# Designing a minibinder against UPF0122 protein GXZ07_06170

The starting design is an 89-residue minibinder with three helices, set against a largely helical surface of its target, the UPF0122 protein GXZ07_06170 from Bacillota. All structures and binding effects here are computed, and none is measured.

Target sequence: MLEKVNRINFLIDFYDQLLTKKQKNIMEMYYKENLSLGEIADQLNITRQAVHDILSRAVGALERWEAKLKLYEAYLQRKKEGQEILDILANSELTPHDLERICNIVRRVLLDS

Starting design: MKIDSDEETLKKLVEAFISLLRENPNSEEVKEALISFFKQFIEFQLKFAKESVKALGANPSGSSEVFNKFRKARIKMLWDFVESLEELK

Here is the predicted structure of the unmutated complex.
């Protein structure tokens, strides 16, 4: 639940230029400004149901763009791999196994991107 | 036009990177430089993703230009990093 909201916020950050202006505005009011459906409906002089329908369609559009482009998934994978290197480097002494792990990650991240 | 040259350059830079790491794997200066580099690289990937989406929305051919721009920037970033490691020797 919290993870889904965090995901949607990142998808907004990545793909909001691909939403209509109305969708973008309502998504920002709900997910970034934490306004309720009623508050958004009042400010825009539309029904709560219309706000809900616009949000639902906007989330669907973001997910369809991510399914096609996978830019967020790729970013998360590179961040995870980079964090693994950072965690290994935080040790005071690298073992031969640690060094080989770093080298393998370096090749994958920098050559396969 | 120069795709094979760029890919070969990137491959050589990565192997130089690995060779320098193997020479002094426990140097604190090398470890600090690696940490800084990968933090910058993660931010670079985020910037690339956001610019790719902007280009897609603005111009059908613009995503190819963004891809080429960031491929060359990645090579330069790695080149500069390898040079900085060699100076730590």
């Amino acid at each position: 639940m919290l993870e889904k909201v965090n995901r949607i916020n990142f998808l907004i950050d990545f793909y909001d230029q691909l939403l209509t202006k109305k969708q973008k505005n309502i998504m920002e009011m709900y997910y970034k400004e934490n306004l309720s459906l009623g508050e958004i409906a009042d400010q825009l002089n539309i029904t709560r149901q219309a706000v809900h329908d616009i949000l639902s369609r906007a989330v669907g559009a973001l997910e369809r763009w991510e399914a096609k482009l996978k830019l967020y998934e790729a970013y998360l994978q590179r961040k995870k791999e980079g964090q693994e290197i950072l965690d290994i480097l935080a040790n005071s002494e690298l073992t031969p196994h640690d060094l080989e792990r770093i080298c393998n990650i370096v090749r994958r991240v920098l050559l396969d991107s | 036009m120069k795709i094979d040259s760029d890919e070969e350059t990137l491959k050589k830079l990565v192997e130089a990177f690995i060779s320098l790491l193997r020479e002094n794997p426990n140097s604190e200066e090398v470890k600090e430089a690696l940490i800084s580099f990968f933090k910058q690289f993660i931010e670079f990937q985020l910037k690339f993703a956001k610019e790719s989406v902007k280009a897609l929305g603005a111009n059908p051919s613009g995503s190819s230009e963004v891809f080429n721009k960031f491929r060359k920037a990645r090579i330069k970033m790695l080149w500069d990093f390898v040079e900085s490691l060699e100076e730590l020797k």

Binder helix 1 lies along the target from L99 to L111, with salt bridges from binder E15 to target R107 and from binder R22 to target E100. The following loop meets target E93, L94 and L99. Helix 2 runs from target L89 past Y75 to the patch around F14, while helix 3 touches target L110. Each variant is made from, and compared with, the best design so far, called the working design. Replacements always name binder residues.

1. What does I18→Y/K54→D do to complex formation? Binder I18 rests against target C103, V106 and R107, and K54 against target Q17. Complex formation is predicted to be disfavoured. Y18 keeps only target C103, D54 sits near the like-charged target D16, and binder R22 loses its salt bridge. An oversized ring, charge repulsion or both may be responsible.

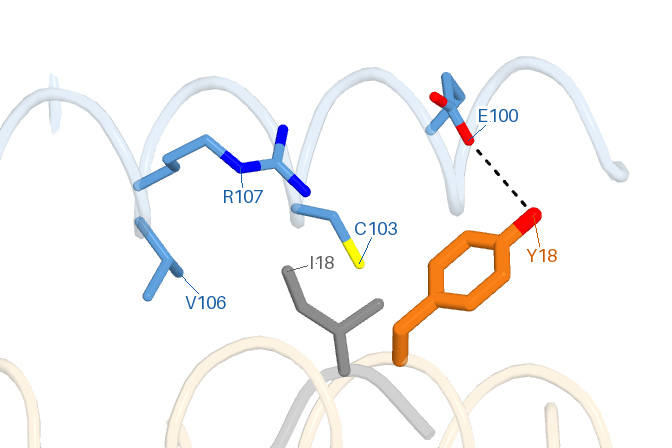
I18→Y beside target C103, V106 and R107, with the old side chain gray, the new one orange and target residues blue. Only one of the repeated predictions is pictured each time, with dashes for its possible hydrogen bonds; the description keeps to bonds found in a majority of the models.

2. Does N26→Q/G57→K enhance affinity? Binder N26 touches target E93 and hydrogen-bonds to the target L94 backbone, while G57 grazes target L18. No, predicted affinity is comparable, and the working design stays. Q26 keeps the backbone bond, probably because it also carries an amide. K57 bonds to the target Q17 backbone without evident net benefit.

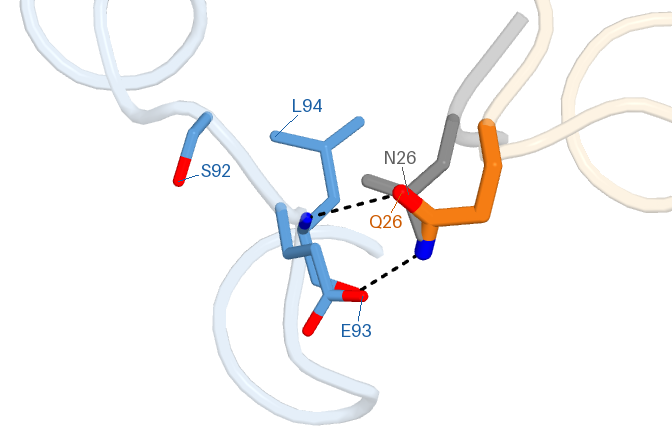
N26→Q beside target S92, E93 and L94.

3. Is L21→F/F38→I a gain, a loss or neutral for binding? Binder L21 touches target L99, and F38 meets target I85 and V106. It is a predicted gain, and becomes the working design. F21 reaches target I102 as well as L99, while I38 settles against target G82 and I85. Redistributing hydrophobic bulk may improve the fit, though neither replacement can be credited alone.

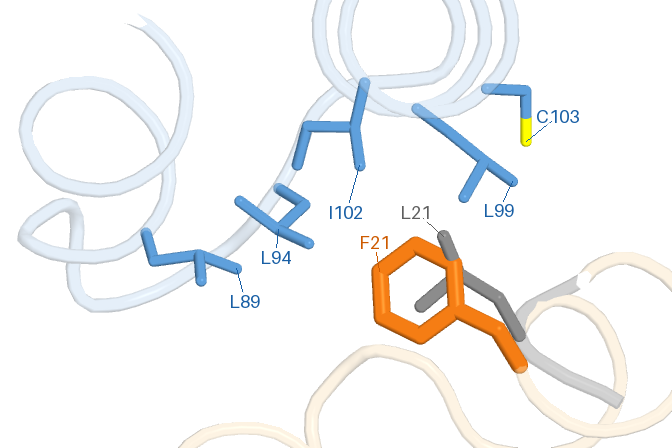
L21→F among target L89, L94, L99, I102 and C103.

4. How does F41→L/L56→Y affect complex formation? Binder F41 lies against target V109 and L110, and L56 brushes target W65 and L69. Complex formation is predicted to be strongly disfavoured. The binder cannot be placed reliably, so there are no new contacts to interpret. Leucine may underfill the space at 41, or tyrosine may crowd position 56.

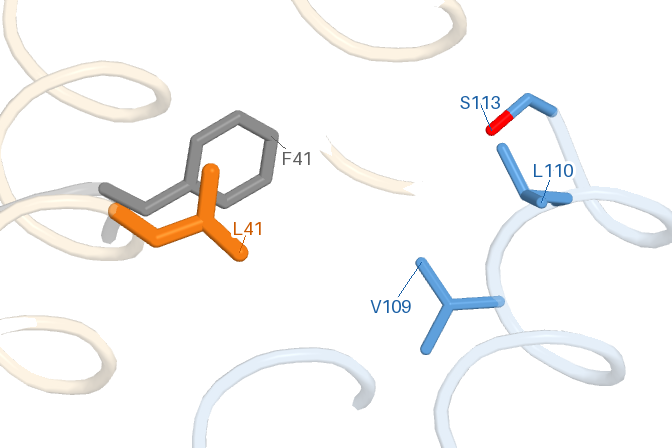
F41→L with target V109, L110 and S113.

5. Does L10→V/N26→Q bind more tightly than the working design? Binder L10 contacts target L111, and N26 hydrogen-bonds to target E93 and the L94 backbone. No, modelled binding is similar, and neither replacement is kept. The shorter V10 only skims target L110 and L111. Q26 again preserves the backbone bond, which may explain why it is tolerated.

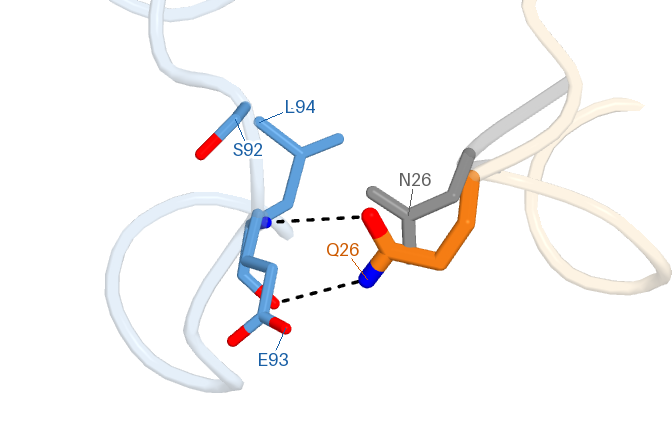
N26→Q at the target loop of S92, E93 and L94.

6. Does K11→R count as a gain, a loss or neutral? Binder K11 leans on target L111. The prediction is neutral, so K11 stays. Arginine keeps the positive charge but makes only glancing contact, suggesting that this packing contributes little.

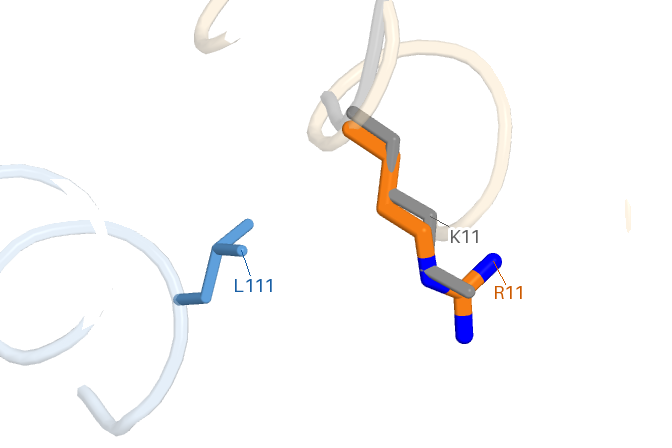
K11→R beside target L111.

7. What happens to complex formation with K50→G/V53→Q? Binder K50 touches target D13 and F14, and V53 nestles among target F14, Y15 and L18. It is predicted to be disfavoured. G50 has no lasting contact, and Q53 exchanges target Y15 and L18 for Q17. A polar amide probably suits this hydrophobic patch poorly, and glycine may also loosen the helix.

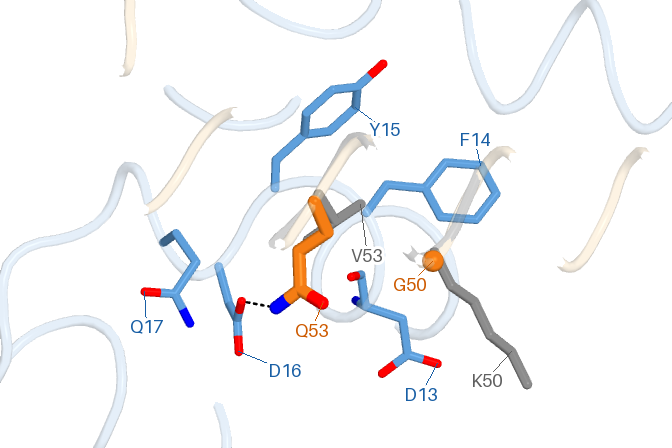
K50→G/V53→Q near target D13 through Q17, with the old binder laid onto the new pose.

8. Does F21→Y/L56→I improve affinity? Binder F21 contacts target L99 and I102, and L56 lightly touches target W65 and L69. No, predicted affinity is diminished. The pose shifts: I56 meets target L18, W65 and L69, but Y21 loses target I102, and binder V14 leaves target R107 and L110. The added hydroxyl may fit badly among nonpolar neighbours, although I56 could also drive the shift.

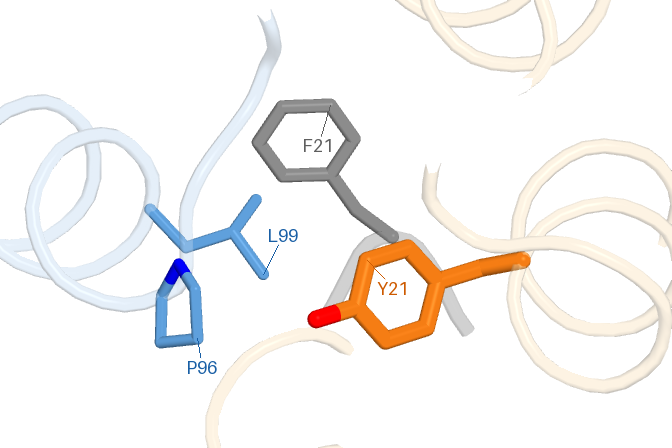
F21→Y near target P96 and L99, with the old binder laid onto the new pose.

9. Is N26→I/K31→L a gain, a loss or neutral? Binder N26 hydrogen-bonds to target E93 and the L94 backbone, while K31 bonds to the target N91 backbone and touches L94. It is a large predicted loss, with no dependable placement of the binder. Neither new side chain can form hydrogen bonds, so this target loop plausibly needs polar partners.

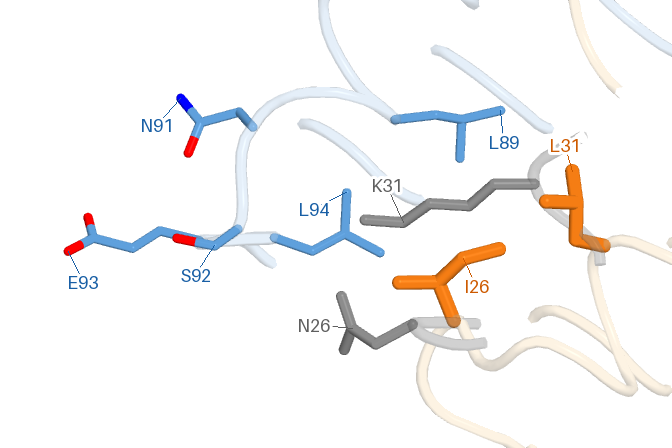
N26→I/K31→L with target L89 and N91 through L94.

10. How does complex formation respond to I42→Y/L46→F? Binder I42 touches target Y75, and L46 touches target F14 and Y75. It is predicted to be essentially unaffected, and the working design stays. Y42 bonds to the backbone of target K79 and Q83, and F46 meets target D13 and F14. Both give up target Y75, which may cancel any benefit.

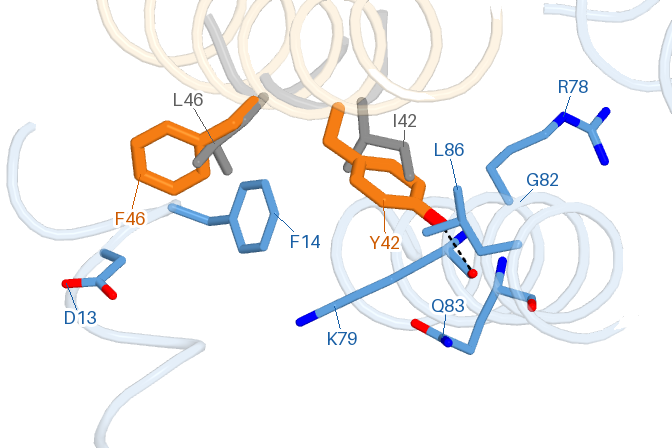
I42→Y/L46→F with target D13, F14, K79, G82 and Q83.

11. Does L46→Y/S52→I show enhanced affinity? Binder L46 sits against target F14 and Y75, while S52 has no regular target partner. Yes, predicted affinity is enhanced, and both replacements enter the working design. Y46 keeps the old contacts and adds target F10, while I52 reaches target L71. Broader aromatic and hydrophobic packing is the likely reason, though each replacement's share is unknown.

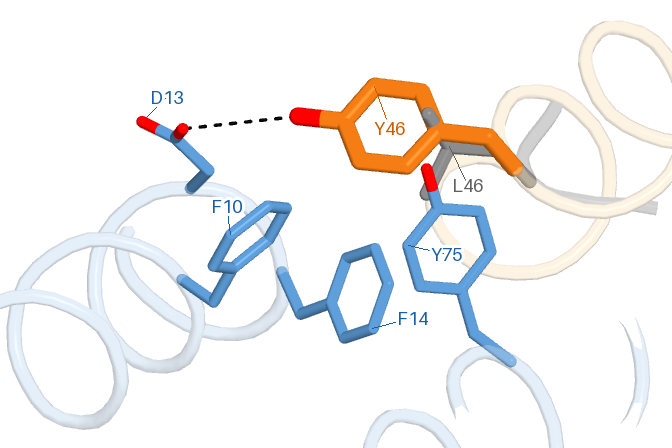
L46→Y among target F10, D13, F14 and Y75.

12. Is R22→E a gain, a loss or neutral for binding? Binder R22 touches target L99 and C103 and pairs with target E100, but lies near the positive target R107. It is predicted to be neutral, so R22 stays. E22 retains the packing, and losing the salt bridge may be balanced by relief from repulsion.

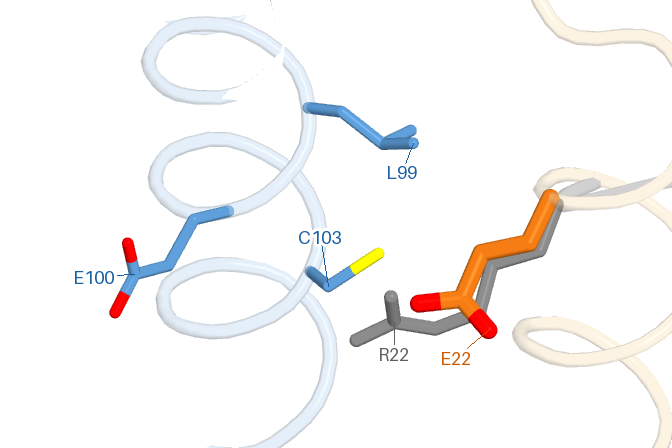
R22→E beside target L99, E100 and C103.

13. What does F21→R/R22→K do to complex formation? Binder F21 lies against target L99 and I102, and R22 engages target L99, E100 and C103. Complex formation is predicted to be strongly disfavoured. R21 keeps only target L99, K22 makes no stable contact, binder V14 leaves target L110 and L111, and binder E15 loses its salt bridge. Since position 22 tolerates charge reversal, the likelier cause is a charge at the hydrophobic position 21.

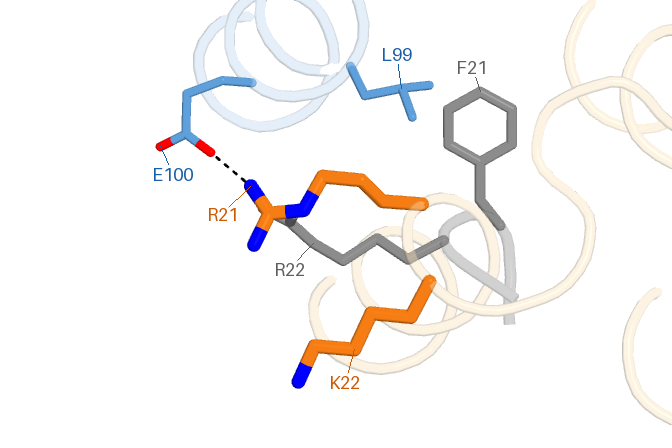
F21→R/R22→K near target L99 and E100, with the old binder laid onto the new pose.

14. Does P25→E/V53→F raise affinity? Binder P25 rests on target L99, and V53 on target F14, Y15 and L18. No, computed affinity is diminished. F53 adds target L69 and L71, but E25 hardly reaches the target, and binder N26 and K31 lose their hold on target L94. Removing proline may unsettle the loop, or the larger ring may displace helix 2.

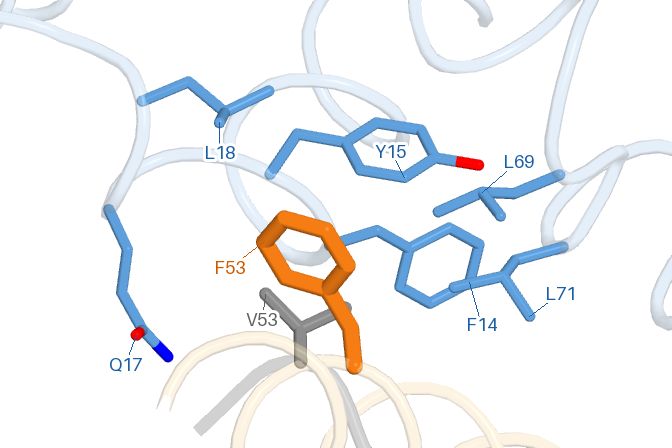
V53→F among target F14, Y15, L18, L69 and L71.

15. Should S63→L be called a gain, a loss or neutral? Binder S63, in helix 3, makes no persistent contact with the target. It is a predicted gain and joins the working design. L63 also stays off the target. Binder Q45 gains a hydrogen bond to target S113, but that bond also appears in the neutral variant 5, so the contacts do not explain the result. Leucine might stabilise the binder's own helix.

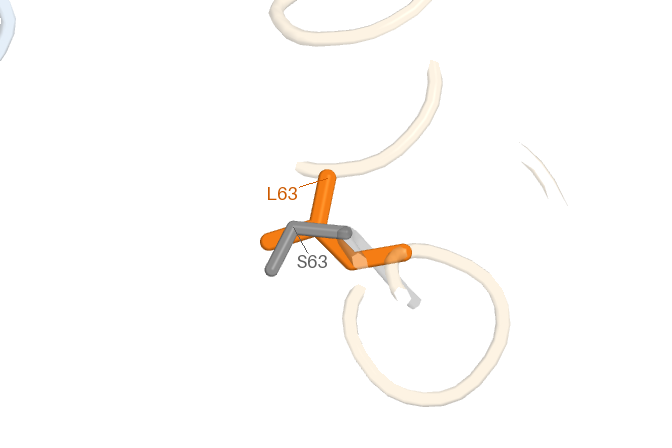
S63→L, with no target residue close enough to draw.

16. How does I18→L/I35→V affect complex formation? Binder I18 touches target C103 and R107, and I35 touches target L86 and L89. Complex formation is predicted to be about the same, and neither replacement is kept. Binder L18 adds target V106 while V35 loses target L89, so the overall hydrophobic fit probably changes little.

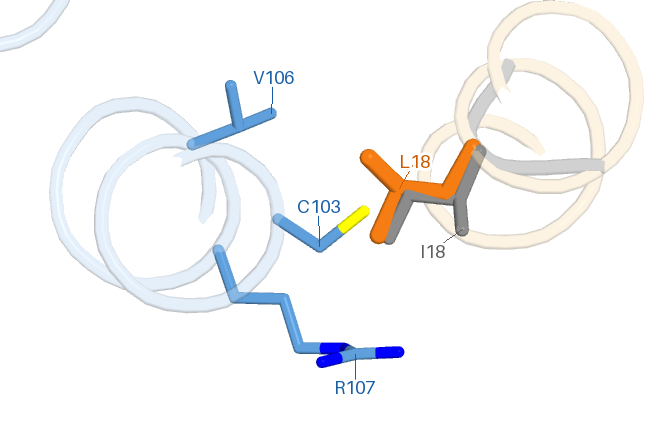
I18→L beside target C103, V106 and R107.

17. Does F70→Y enhance affinity over the working design? Binder F70, in helix 3, has no consistent target contact. No, expected affinity is comparable, and F70 stays. Y70 also remains off the interface, where its hydroxyl probably matters little.

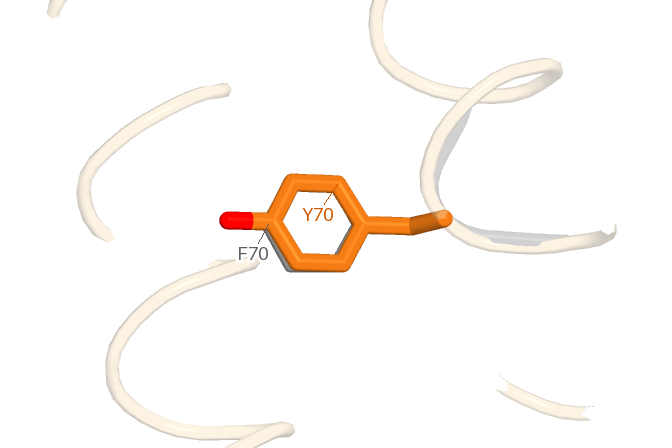
F70→Y, with no target residue near enough to show.

18. Is I18→L alone a gain, a loss or neutral? Binder I18 sits against target C103 and R107. It is predicted to be neutral, so I18 stays. Leucine again adds target V106, while binder R22 loses target L99. These similarly sized hydrophobic side chains appear interchangeable here.

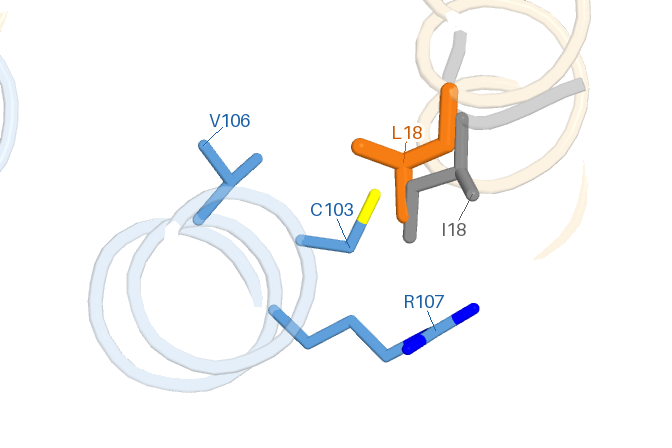
I18→L with target C103, V106 and R107.

The best design overall is variant 15, which carries L21→F/F38→I/L46→Y/S52→I/S63→L. It is predicted to bind far better than the starting design, and its interface is modelled with confidence.

Final design: MKIDSDEETLKKLVEAFISLFRENPNSEEVKEALISFIKQFIEFQYKFAKEIVKALGANPSGLSEVFNKFRKARIKMLWDFVESLEELK

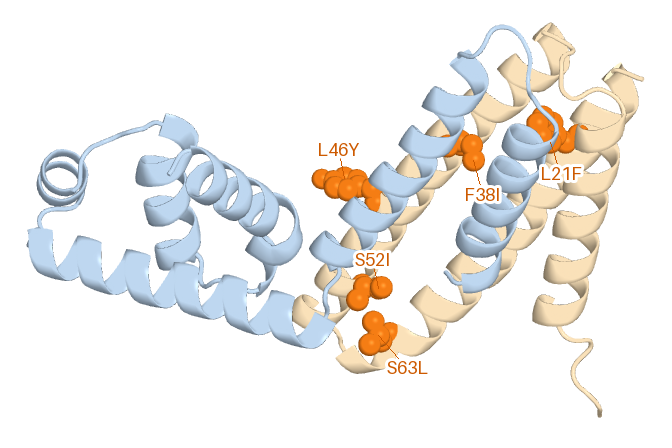
The final complex, with the target pale blue, the binder pale orange and side chains that differ from the start as orange spheres.

The predictions favour a long hydrophobic face with polar groups at its edges. On helix 1, binder V14, F17, I18 and F21 cover the target from L99 to L111, and binder E15 pairs with target R107. Position 18 accepts isoleucine or leucine. Position 21 does best with phenylalanine, introduced together with isoleucine at 38.

On helix 2, the favoured arrangement has binder F41 against target V109 and L110, Y46 against target F14 and Y75, I52 on target L71, and a compact V53 among target F14, Y15 and L18. Facing the target loop from N91 to L94, the predictions favour hydrogen-bond donors: an amide at binder 26 and lysine at 31. Away from the interface, they favour leucine at binder 63.

The changes to avoid are less certain, because every predicted loss involves paired replacements. The predictions argue against a hydroxyl or charge at binder 21, tyrosine at 18, a smaller residue at 41, a polar or bulky one at 53, an acid at 54 near target D16, and nonpolar side chains at both 26 and 31. Above all, they favour added packing that leaves the helix 1 contacts and the loop hydrogen bonds in place.